# Mutating a nanobody against Arabidopsis SSL2

The target is STRICTOSIDINE SYNTHASE-LIKE 2 (SSL2) from Arabidopsis thaliana.

Target sequence: EGPKHGGESMLTVQIPDFRLIPTTGALGPESFVFDFFGDGPYTGLSDGRIVKWLANESRWIDFAVTTSAREGCEGPHEHQRTEHVCGRPLGLAFDKSTGDLYIADAYMGLLKVGPTGGVATQVLPRELNEALRFTNSLDINPRTGVVYFTDSSSVYQRRNYIGAMMSGDKTGRLMKYDNTKQVTTLLSNLAFVNGVALSQNGDYLLVVETAMCRILRYWLNETSVKSQSHDNYEIFAEGLPGFPDNIKRSPRGGFWVGLNTKHSKLTKFAMSNAWLGRAALGLPVDWMKVHSVWARYNGNGMAVRLSEDSGVILEVFEGKNENKWISISEVEEKDGTLWVGSVNTPFAGMYKI

Starting nanobody, numbered sequentially along the chain: QVQLVETGGGLVQPGGSLRLSCTASGFTFDDYAMNWVRQAPGKGLEWLSGISGNSGSISYADSVKGRFTISRDNAKNTLYLQMNSLQPDDTAVYFCAKDSYYDFWTGYLDYWGQGTQVTVSS

In silico complex, binder last:
């Protein structure tokens, strides 16, 4: 049904002052981060570039690329067909102590680049990094430097994401990387795991399961000498009005969650009958193309801000007419401004609240 | 209006020490974390250290850990940076910066001083 009501009033955000900011030469500014000096935002694009917004000059500058092989990556063409060669940076986070930007690139794995930009390099040993099939999101504890990141599927790469949505795939993982140079799996068997956000005090993570339309809370516990891991989680929010993507902490409290599209009668039917998705994947049909056409016609992106305590919806962002979004991946809030992203638009949104 | 004034810079020989001070006004000093940032000639900004409002949390960039010590005196509205074992690549303008939040972990730097020059040369 609609959003849950948690005792505080739910408001539709009215945004009288907004601006759509073109991302010249590429699509999909789907996530945003500001550096610790307050500059940016930085965002990853469909051609493997990471660009930085210069507010005083009202333009993007190139900051980094996720692969050194750039021939054929930039310029007009179907970037979706080249992402696996050129890279597709999806998640971004800064490490405060070094100024390094960490990058979850869908195809190139977990990467980093120094504060002056350039060509990003692998963080993990080659074998471990190559095991990441669909690196999606990350967050970093600024106090400890621990990197938390997600691999949406060990079976389906981003270019085949509809399989991850429809097949019943549960190979998604939430992992951490710390100063011991080891990767530890915190949660496994996740269904299209997507965004991850650390709580303000560092005592839990929120983790998005896109295919289940829910968000889990994973409590961070002391690690034993044996490095034992256990599933210590609860459902934080469920029954969301759309398919959740990225999650980001709001400076006003709570968390913004991008919802790629609202549920429709068709999607609600499909979710209630999971066997249909499995059966449909057995048909000789290009489901990626079918979904692409469907989303263009029926896309209805929105975002919600959830209460930190209860997970109930406090605010809804949803535009109309020229302010309508076919899909929303993320809202990043800073200084009374909402930066709104999507996987497929040639622009970012900047909304003053 | 928030004001931050840095003092204590100057010329020093390699291996030497300097102590920087930053006097704050225009806000409740102990409600906010404070930071030191530097900018070497022709280089970008480099965050060096942060300290929470009550000095309960302190952190350093790897490049200065063990050589620099941040402290604050909330009664005097003053932030300090003790810099030891200075090297030529520590030559930079050093800025005092107010955090937007009590703890420096998740905030950003909203107000800056004009900076003080530190030059390390033989």
């Amino acid at each position: 049904e609609g959003p849950k009501h948690g005792g505080e009033s739910m408001l539709t955000v009215q945004i009288p002052d907004f601006r759509l900011i073109p991302t010249t030469g590429a699509l999909g500014p789907e996530s945003f981060v500001f550096d610790f000096f307050g500059d940016g935002p930085y965002t990853g694009l469909s051609d493997g570039r990471i660009v930085k917004w210069l507010a005083n000059e009202s333009r993007w500058i190139d900051f980094a690329v996720t692969t050194s092989a750039r021939e054929g990556c930039e310029g007009p063409h179907e970037h979706q067909r080249t992402e696996h060669v050129c890279g597709r940076p999806l998640g971004l986070a800064f490490d405060k102590s070094t100024g390094d930007l960490y990058i979850a690139d869908a195809y190139m794995g977990l990467l980093k680049v120094g504060p002056t930009g350039g060509v990003a390099t692998q963080v993990l040993p080659r074998e471990l990094n190559e095991a990441l099939r669909f690196t999606n999101s990350l967050d970093i504890n600024p106090r400890t430097g621990v990197v938390y990141f997600t691999d949406s599927s060990s079976v389906y790469q981003r270019r085949n994401y509809i399989g991850a949505m429809m097949s019943g795939d549960k190979t998604g993982r939430l992992m951490k990387y710390d100063n011991t140079k080891q990767v530890t799996t915190l949660l496994s068997n996740l269904a299209f795991v997507n965004g991850v956000a650390l709580s303000q005090n560092g005592d839990y993570l929120l983790v998005v399961e896109t295919a289940m339309c829910r968000i889990l809370r994973y409590w961070l516990n002391e690690t034993s000498v044996k490095s034992q891991s256990h599933d210590n989680y609860e459902i934080f929010a469920e029954g969301l009005p759309g398919f959740p993507d990225n999650i980001k902490r709001s400076p006003r409290g709570g968390f913004w969650v991008g919802l790629n599209t609202k549920h429709s009668k068709l999607t609600k039917f499909a979710m209630s009958n999971a066997w249909l998705g499995r059966a449909a994947l057995g048909l000789p049909v290009d489901w990626m193309k079918v979904h692409s056409v469907w989303a263009r016609y029926n896309g209805n992106g929105m975002a919600v801000r959830l209460s930190e305590d209860s997970g109930v919806i406090l605010e809804v962002f949803e535009g109309k007419n020229e302010n309508k979004w076919i899909s929303i991946s993320e809202v990043e809030e800073k200084d009374g401004t909402l930066w709104v992203g999507s996987v497929n638009t040639p622009f970012a949104g900047m909304y003053k609240i | 209006q928030v004001q931050l004034v840095e003092t204590g810079g100057g010329l020093v020989q390699p291996g030497g020490s300097l102590r920087l001070s930053c006097t704050a006004s225009g806000f409740t000093f102990d409600d906010y974390a404070m930071n030191w940032v530097r900018q070497a000639p022709g280089k970008g900004l480099e965050w060096l250290s942060g300290i929470s409002g009550n000095s309960g949390s302190i952190s350093y960039a790897d490049s200065v850990k063990g050589r620099f010590t941040i402290s604050r005196d909330n009664a005097k509205n003053t932030l300090y940076l003790q810099m030891n074992s200075l090297q030529p690549d520590d030559t930079a303008v050093y800025f005092c910066a107010k955090d937007s939040y009590y703890d420096f972990w998740t905030g950003y730097l909203d107000y800056w001083g004009q900076g003080t020059q530190v030059t390390v040369s033989s």

All structures here are computer models, and every effect on binding is predicted from them rather than measured.

## D99S

D99S, in the nanobody's CDR3 loop, leaves predicted binding as poor as at the start. A negative charge gives way to a small hydroxyl group, but neither version adopts a reliable pose on SSL2, so there are no contacts to compare. The starting sequence remains the template, the design from which the next mutant is made.

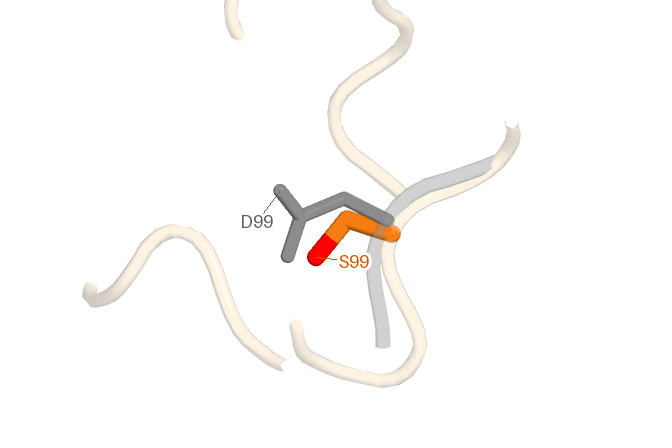
D99S, with the old binder laid onto the new pose and no target residue near enough to draw; close-ups show old side chains in gray, new ones in orange and target residues in blue. Throughout, dashed lines are the polar contacts of just the one model drawn; the discussion ignores those that don't recur across predictions.

## D99E and T106S

Pairing D99E with T106S makes no difference to predicted binding. Both CDR3 mutations are conservative: one lengthens an acidic side chain, and the other removes a methyl group. The nanobody's placement stays uncertain, and neither is kept.

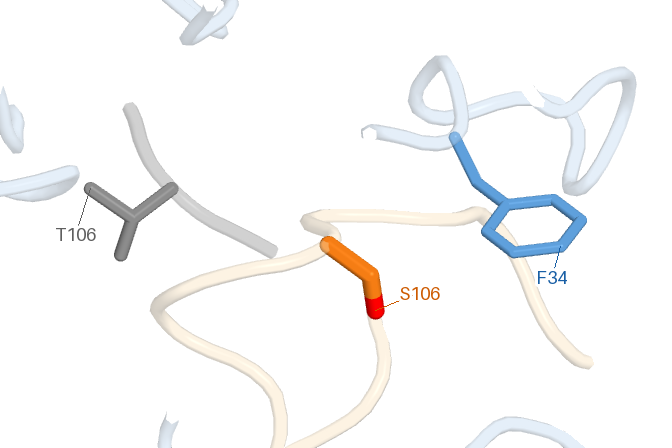
T106S and target F34, with the old binder laid onto the new pose.

## F104Y and Y108R

With F104Y and Y108R, predicted binding is just as poor. CDR3 gains a hydroxyl on one aromatic ring and trades another ring for a positive charge, yet no trustworthy interface emerges. The template stands.

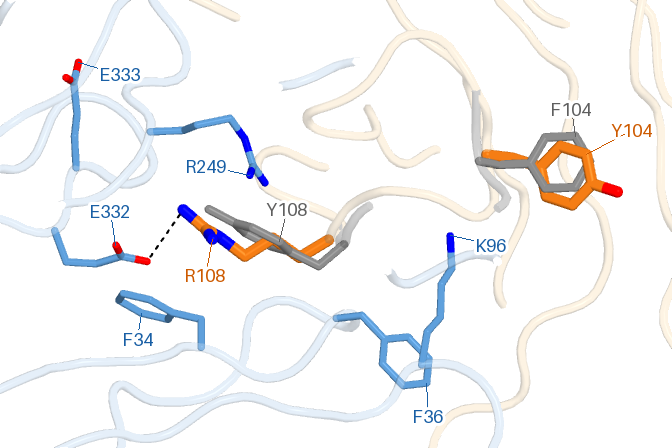
F104Y and Y108R with target F34, F36, K96, R249, E332 and E333, the old binder overlaid on the new pose.

## Y101T and T106S

The mutant carrying Y101T and T106S is predicted to bind no more strongly than the template. Both mutations shrink CDR3 side chains while preserving a hydroxyl. The pose remains unresolved, and the pair is dropped.

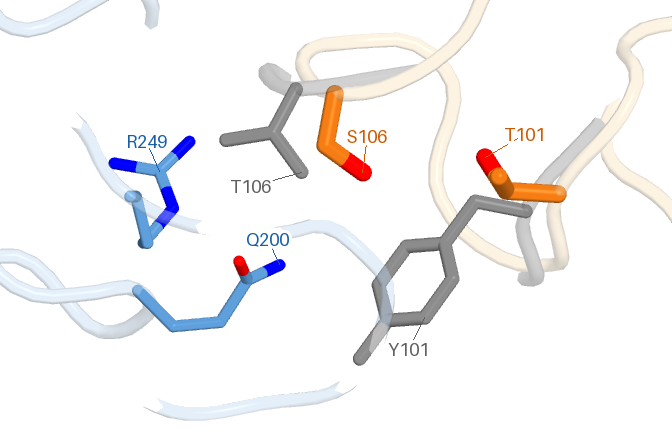
Y101T and T106S, shown with target Q200 and R249.

## T106S and L109M

T106S together with L109M leaves predicted binding at the same low level, although this mutant does become the template. Methionine gives CDR3 a longer, more flexible hydrophobic chain than branched leucine. Without a dependable pose before or after, the two mutations are carried forward with no evidence that either helps.

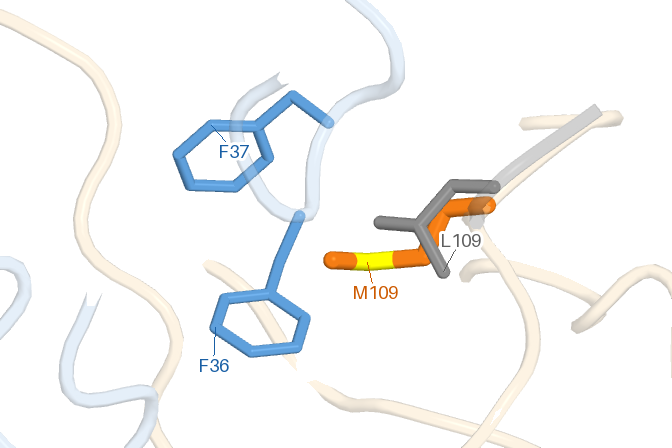
L109M, shown with target F36 and F37.

## Y102S and M109L

Predicted binding is unchanged by Y102S and M109L. The first strips an aromatic ring from CDR3, and the second restores the original leucine. Neither mutant nor template docks convincingly, and the template keeps Y102 and M109.

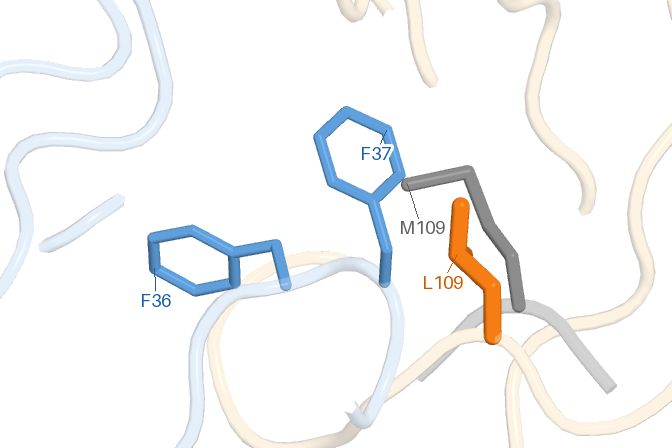
M109L, shown with target F36 and F37.

## S59D and M109L

Combining S59D with M109L yields equally poor predicted binding. The aspartate adds a negative charge to CDR2, but the model is too uncertain to assign it a partner on the target. Both mutations are set aside.

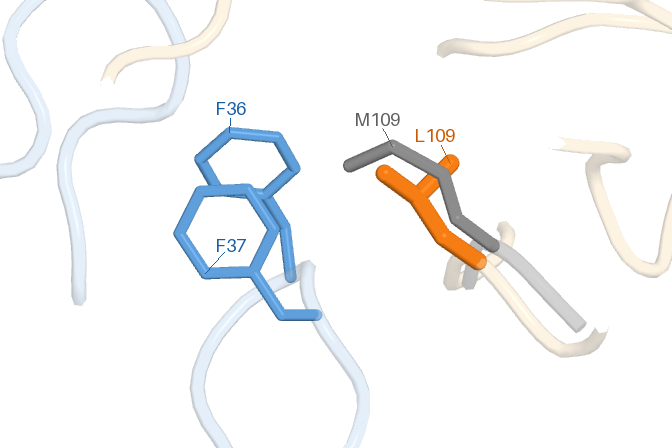
The M109L reversion, with target F36 and F37.

## W105Y and S106W

W105Y and S106W leave predicted binding neither stronger nor weaker. In effect, the tryptophan moves one step along CDR3 and a tyrosine fills its old place. The added aromatic surface brings no well-defined interface in this mutant, so the template is retained.

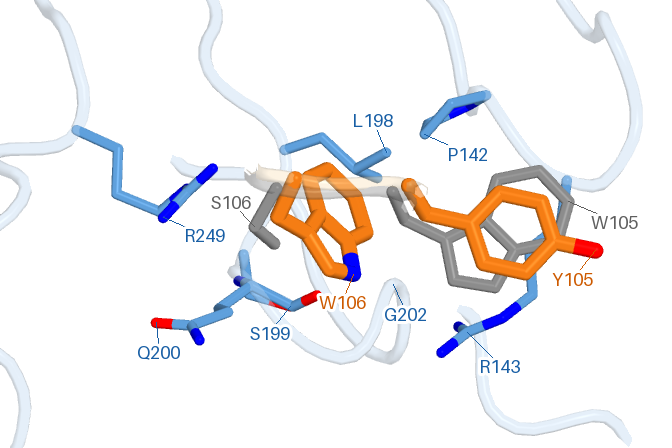
W105Y and S106W, with target P142, R143, L198, S199, Q200, G202 and R249.

## D99A and M109L

After D99A and M109L, predicted binding is still poor, and the template does not change. Serine, glutamate and now alanine have each replaced nanobody D99 without producing a credible pose. This suggests that its charge is not the sole obstacle.

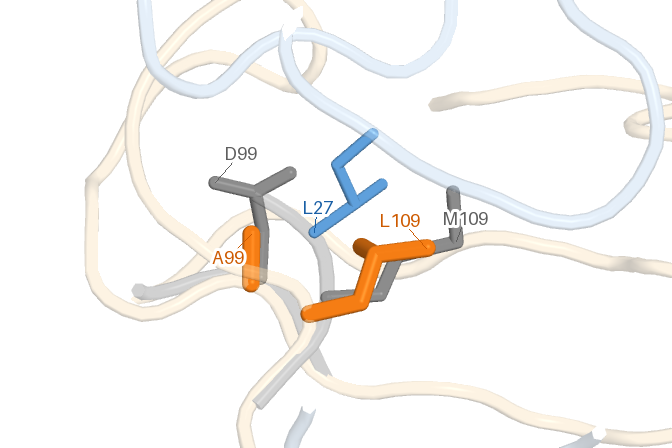
D99A and M109L with target L27, the old binder overlaid on the new pose.

## G50A and M109L

G50A with M109L brings no change in predicted binding. Alanine adds a methyl group and restricts the backbone at the start of CDR2, but where the nanobody sits remains in doubt. The mutant is discarded.

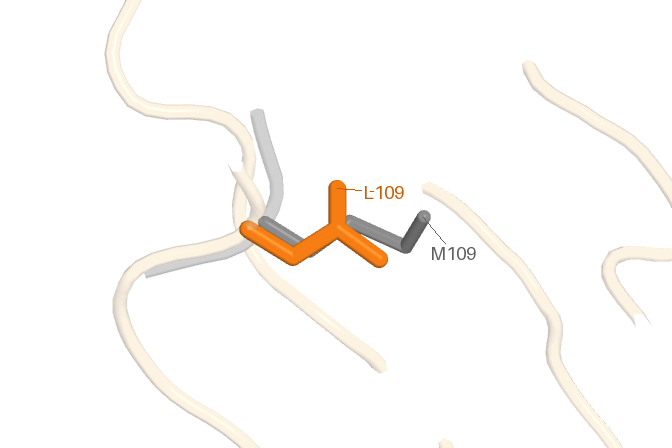
M109L, with the old binder laid onto the new pose and no target residue close enough to show.

## S57D

The single CDR2 mutation S57D makes predicted binding stronger. The nanobody now takes a defined pose, in which its D57 grazes target R143. Attraction between the carboxylate and the positively charged arginine is a plausible cause, although so light a contact explains the gain only in part. The nearby S59D, made alongside M109L, gives no such gain, so the location of the charge may matter.

In this pose, nanobody M109 rests against target F36 and F37, and its backbone forms a hydrogen bond with that of F36. The mutant becomes the template, carrying S57D, T106S and L109M.

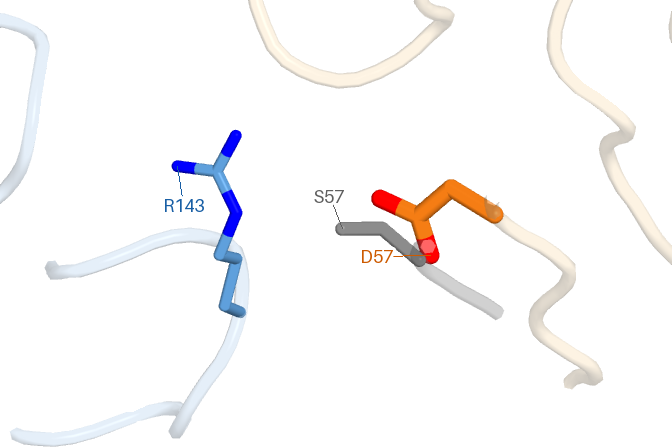
S57D, shown with target R143.

## G53W and M109L

Predicted binding becomes far weaker with G53W and M109L. In the template, CDR2 residue G53 makes no consistent contact with SSL2, while M109 lies against target F36 and F37. The mutant loses the defined pose altogether.

A bulky tryptophan may distort a loop that relies on glycine's flexibility, or leucine may fit the two target rings less well. The mutant cannot separate these possibilities, and neither mutation is kept.

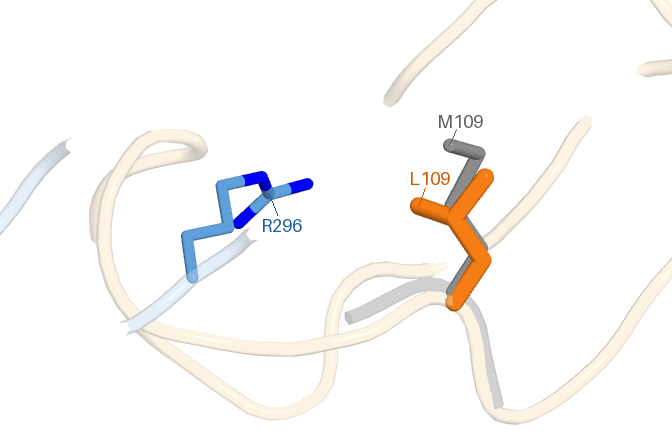
M109L and target R296, with the old binder laid onto the new pose.

## N35S, D57S and M109L

The triple mutant N35S, D57S and M109L has much weaker predicted binding than the template. Three contacting residues change at once: N35 in CDR1, which brushes target K96; D57, which just reaches target R143; and M109, beside target F36 and F37. No reliable pose survives. Undoing S57D could be enough to account for this, though the other mutations may contribute. The template stays.

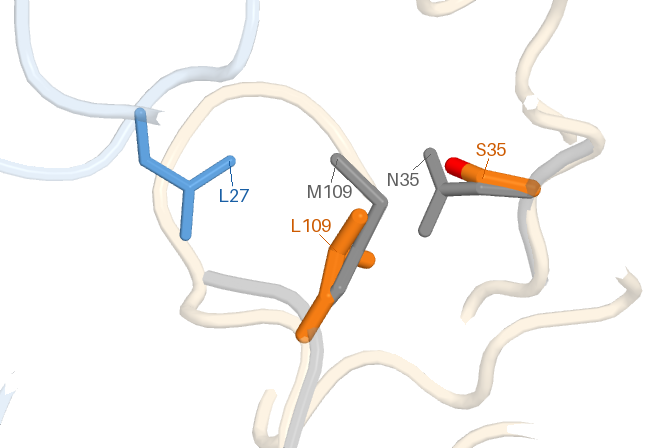
N35S and M109L with target L27, the old binder overlaid on the new pose.

## D57S, S106E and M109L

Together, D57S, S106E and M109L make predicted binding far weaker. The template's S106 lightly touches target Q200 and R249, so a glutamate might be expected to pair with that arginine. The mutant, however, cannot be placed with confidence. Because it also gives up D57 and M109, it says little about glutamate itself, except that it does not rescue this combination. All three mutations are dropped.

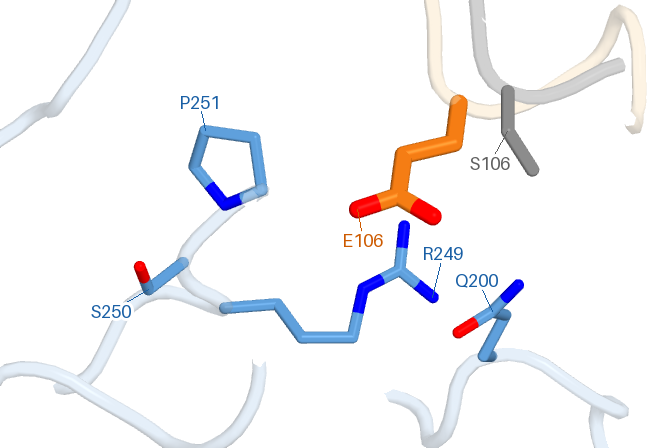
S106E, shown with target Q200, R249, S250 and P251.

## T23A, L48V, A61P and S106W

With T23A, L48V and A61P in the framework and S106W in CDR3, predicted binding is far stronger. Nanobody positions 23 and 48 have no persistent target contact before or after, and position 61 only skims target S97 as either alanine or proline.

The contacts change at nanobody position 106. Where serine merely grazes target Q200 and R249, tryptophan spreads across target P142, Q200, N201, G202 and R249 and forms a hydrogen bond to the backbone of Q200. Its broad indole ring is well suited to lying against proline, loop backbone and arginine, and it carries an NH that can donate a hydrogen bond.

S106W is therefore the likeliest contributor, but no mutant isolates it, and the framework mutations could act indirectly. The same mutation brings no gain when paired with W105Y in a template lacking D57. Any benefit may thus depend on nanobody W105, D57 or the altered framework. All four mutations are kept.

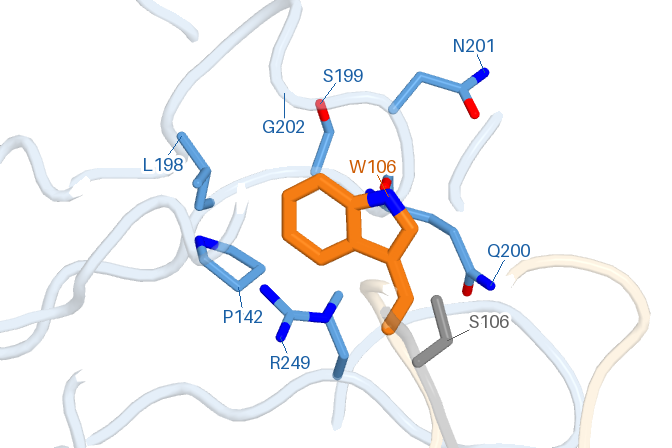
S106W, with target P142, L198, S199, Q200, N201, G202 and R249.

## The combined mutations: T23A, L48V, S57D, A61P, T106W and L109M

This last mutant is the best design overall. Its predicted binding is far stronger than that of the starting nanobody, and its interface is modelled with moderate confidence.

Final sequence: QVQLVETGGGLVQPGGSLRLSCAASGFTFDDYAMNWVRQAPGKGLEWVSGISGNSGDISYPDSVKGRFTISRDNAKNTLYLQMNSLQPDDTAVYFCAKDSYYDFWWGYMDYWGQGTQVTVSS

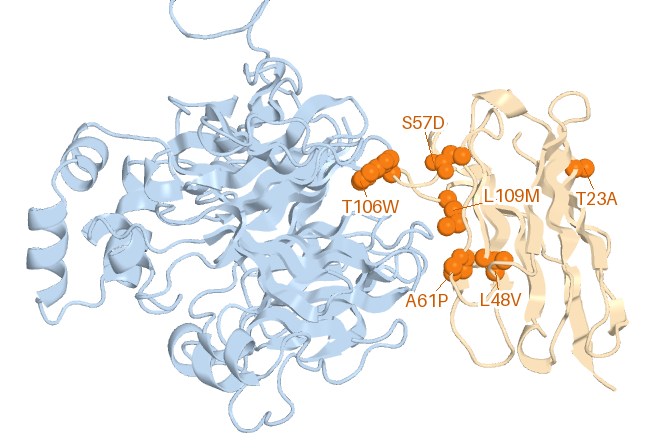
The whole final complex, with the target in pale blue, the nanobody in pale orange and side chains that differ from the start as orange spheres.

## What the predictions favor against SSL2

The modelled site consists mostly of target loops, and the predictions favor covering them with large aromatic side chains from CDR3. Nanobody W106 lies over target P142, Q200 to G202 and R249, while its neighbor W105 meets target P142 and R143. Nanobody Y108 rests on target K334 and D335 and forms a hydrogen bond with the latter.

Around target F36 and F37, the models favor hydrophobic partners. Nanobody M109 contacts both residues and pairs its backbone with that of F36, while framework residues V37, L45 and W112 gather around target F37. Nanobody W47 lies against target K96 and S97, and nanobody F104 adds a backbone hydrogen bond to that lysine. These four framework residues are never mutated, so their value is inferred from the structure alone.

An acidic side chain is favored at nanobody position 57. S57D is the only mutation that strengthens predicted binding on its own, and in the final model the aspartate forms a salt bridge with target R143.

The predictions argue against returning position 57 to serine. More tentatively, they argue against a bulky residue at nanobody position 53 or leucine at 109, since these weaken predicted binding only as parts of combinations. The favored binder keeps an aspartate at 57, adjacent tryptophans at 105 and 106, a tyrosine at 108 and a flexible hydrophobic side chain at 109.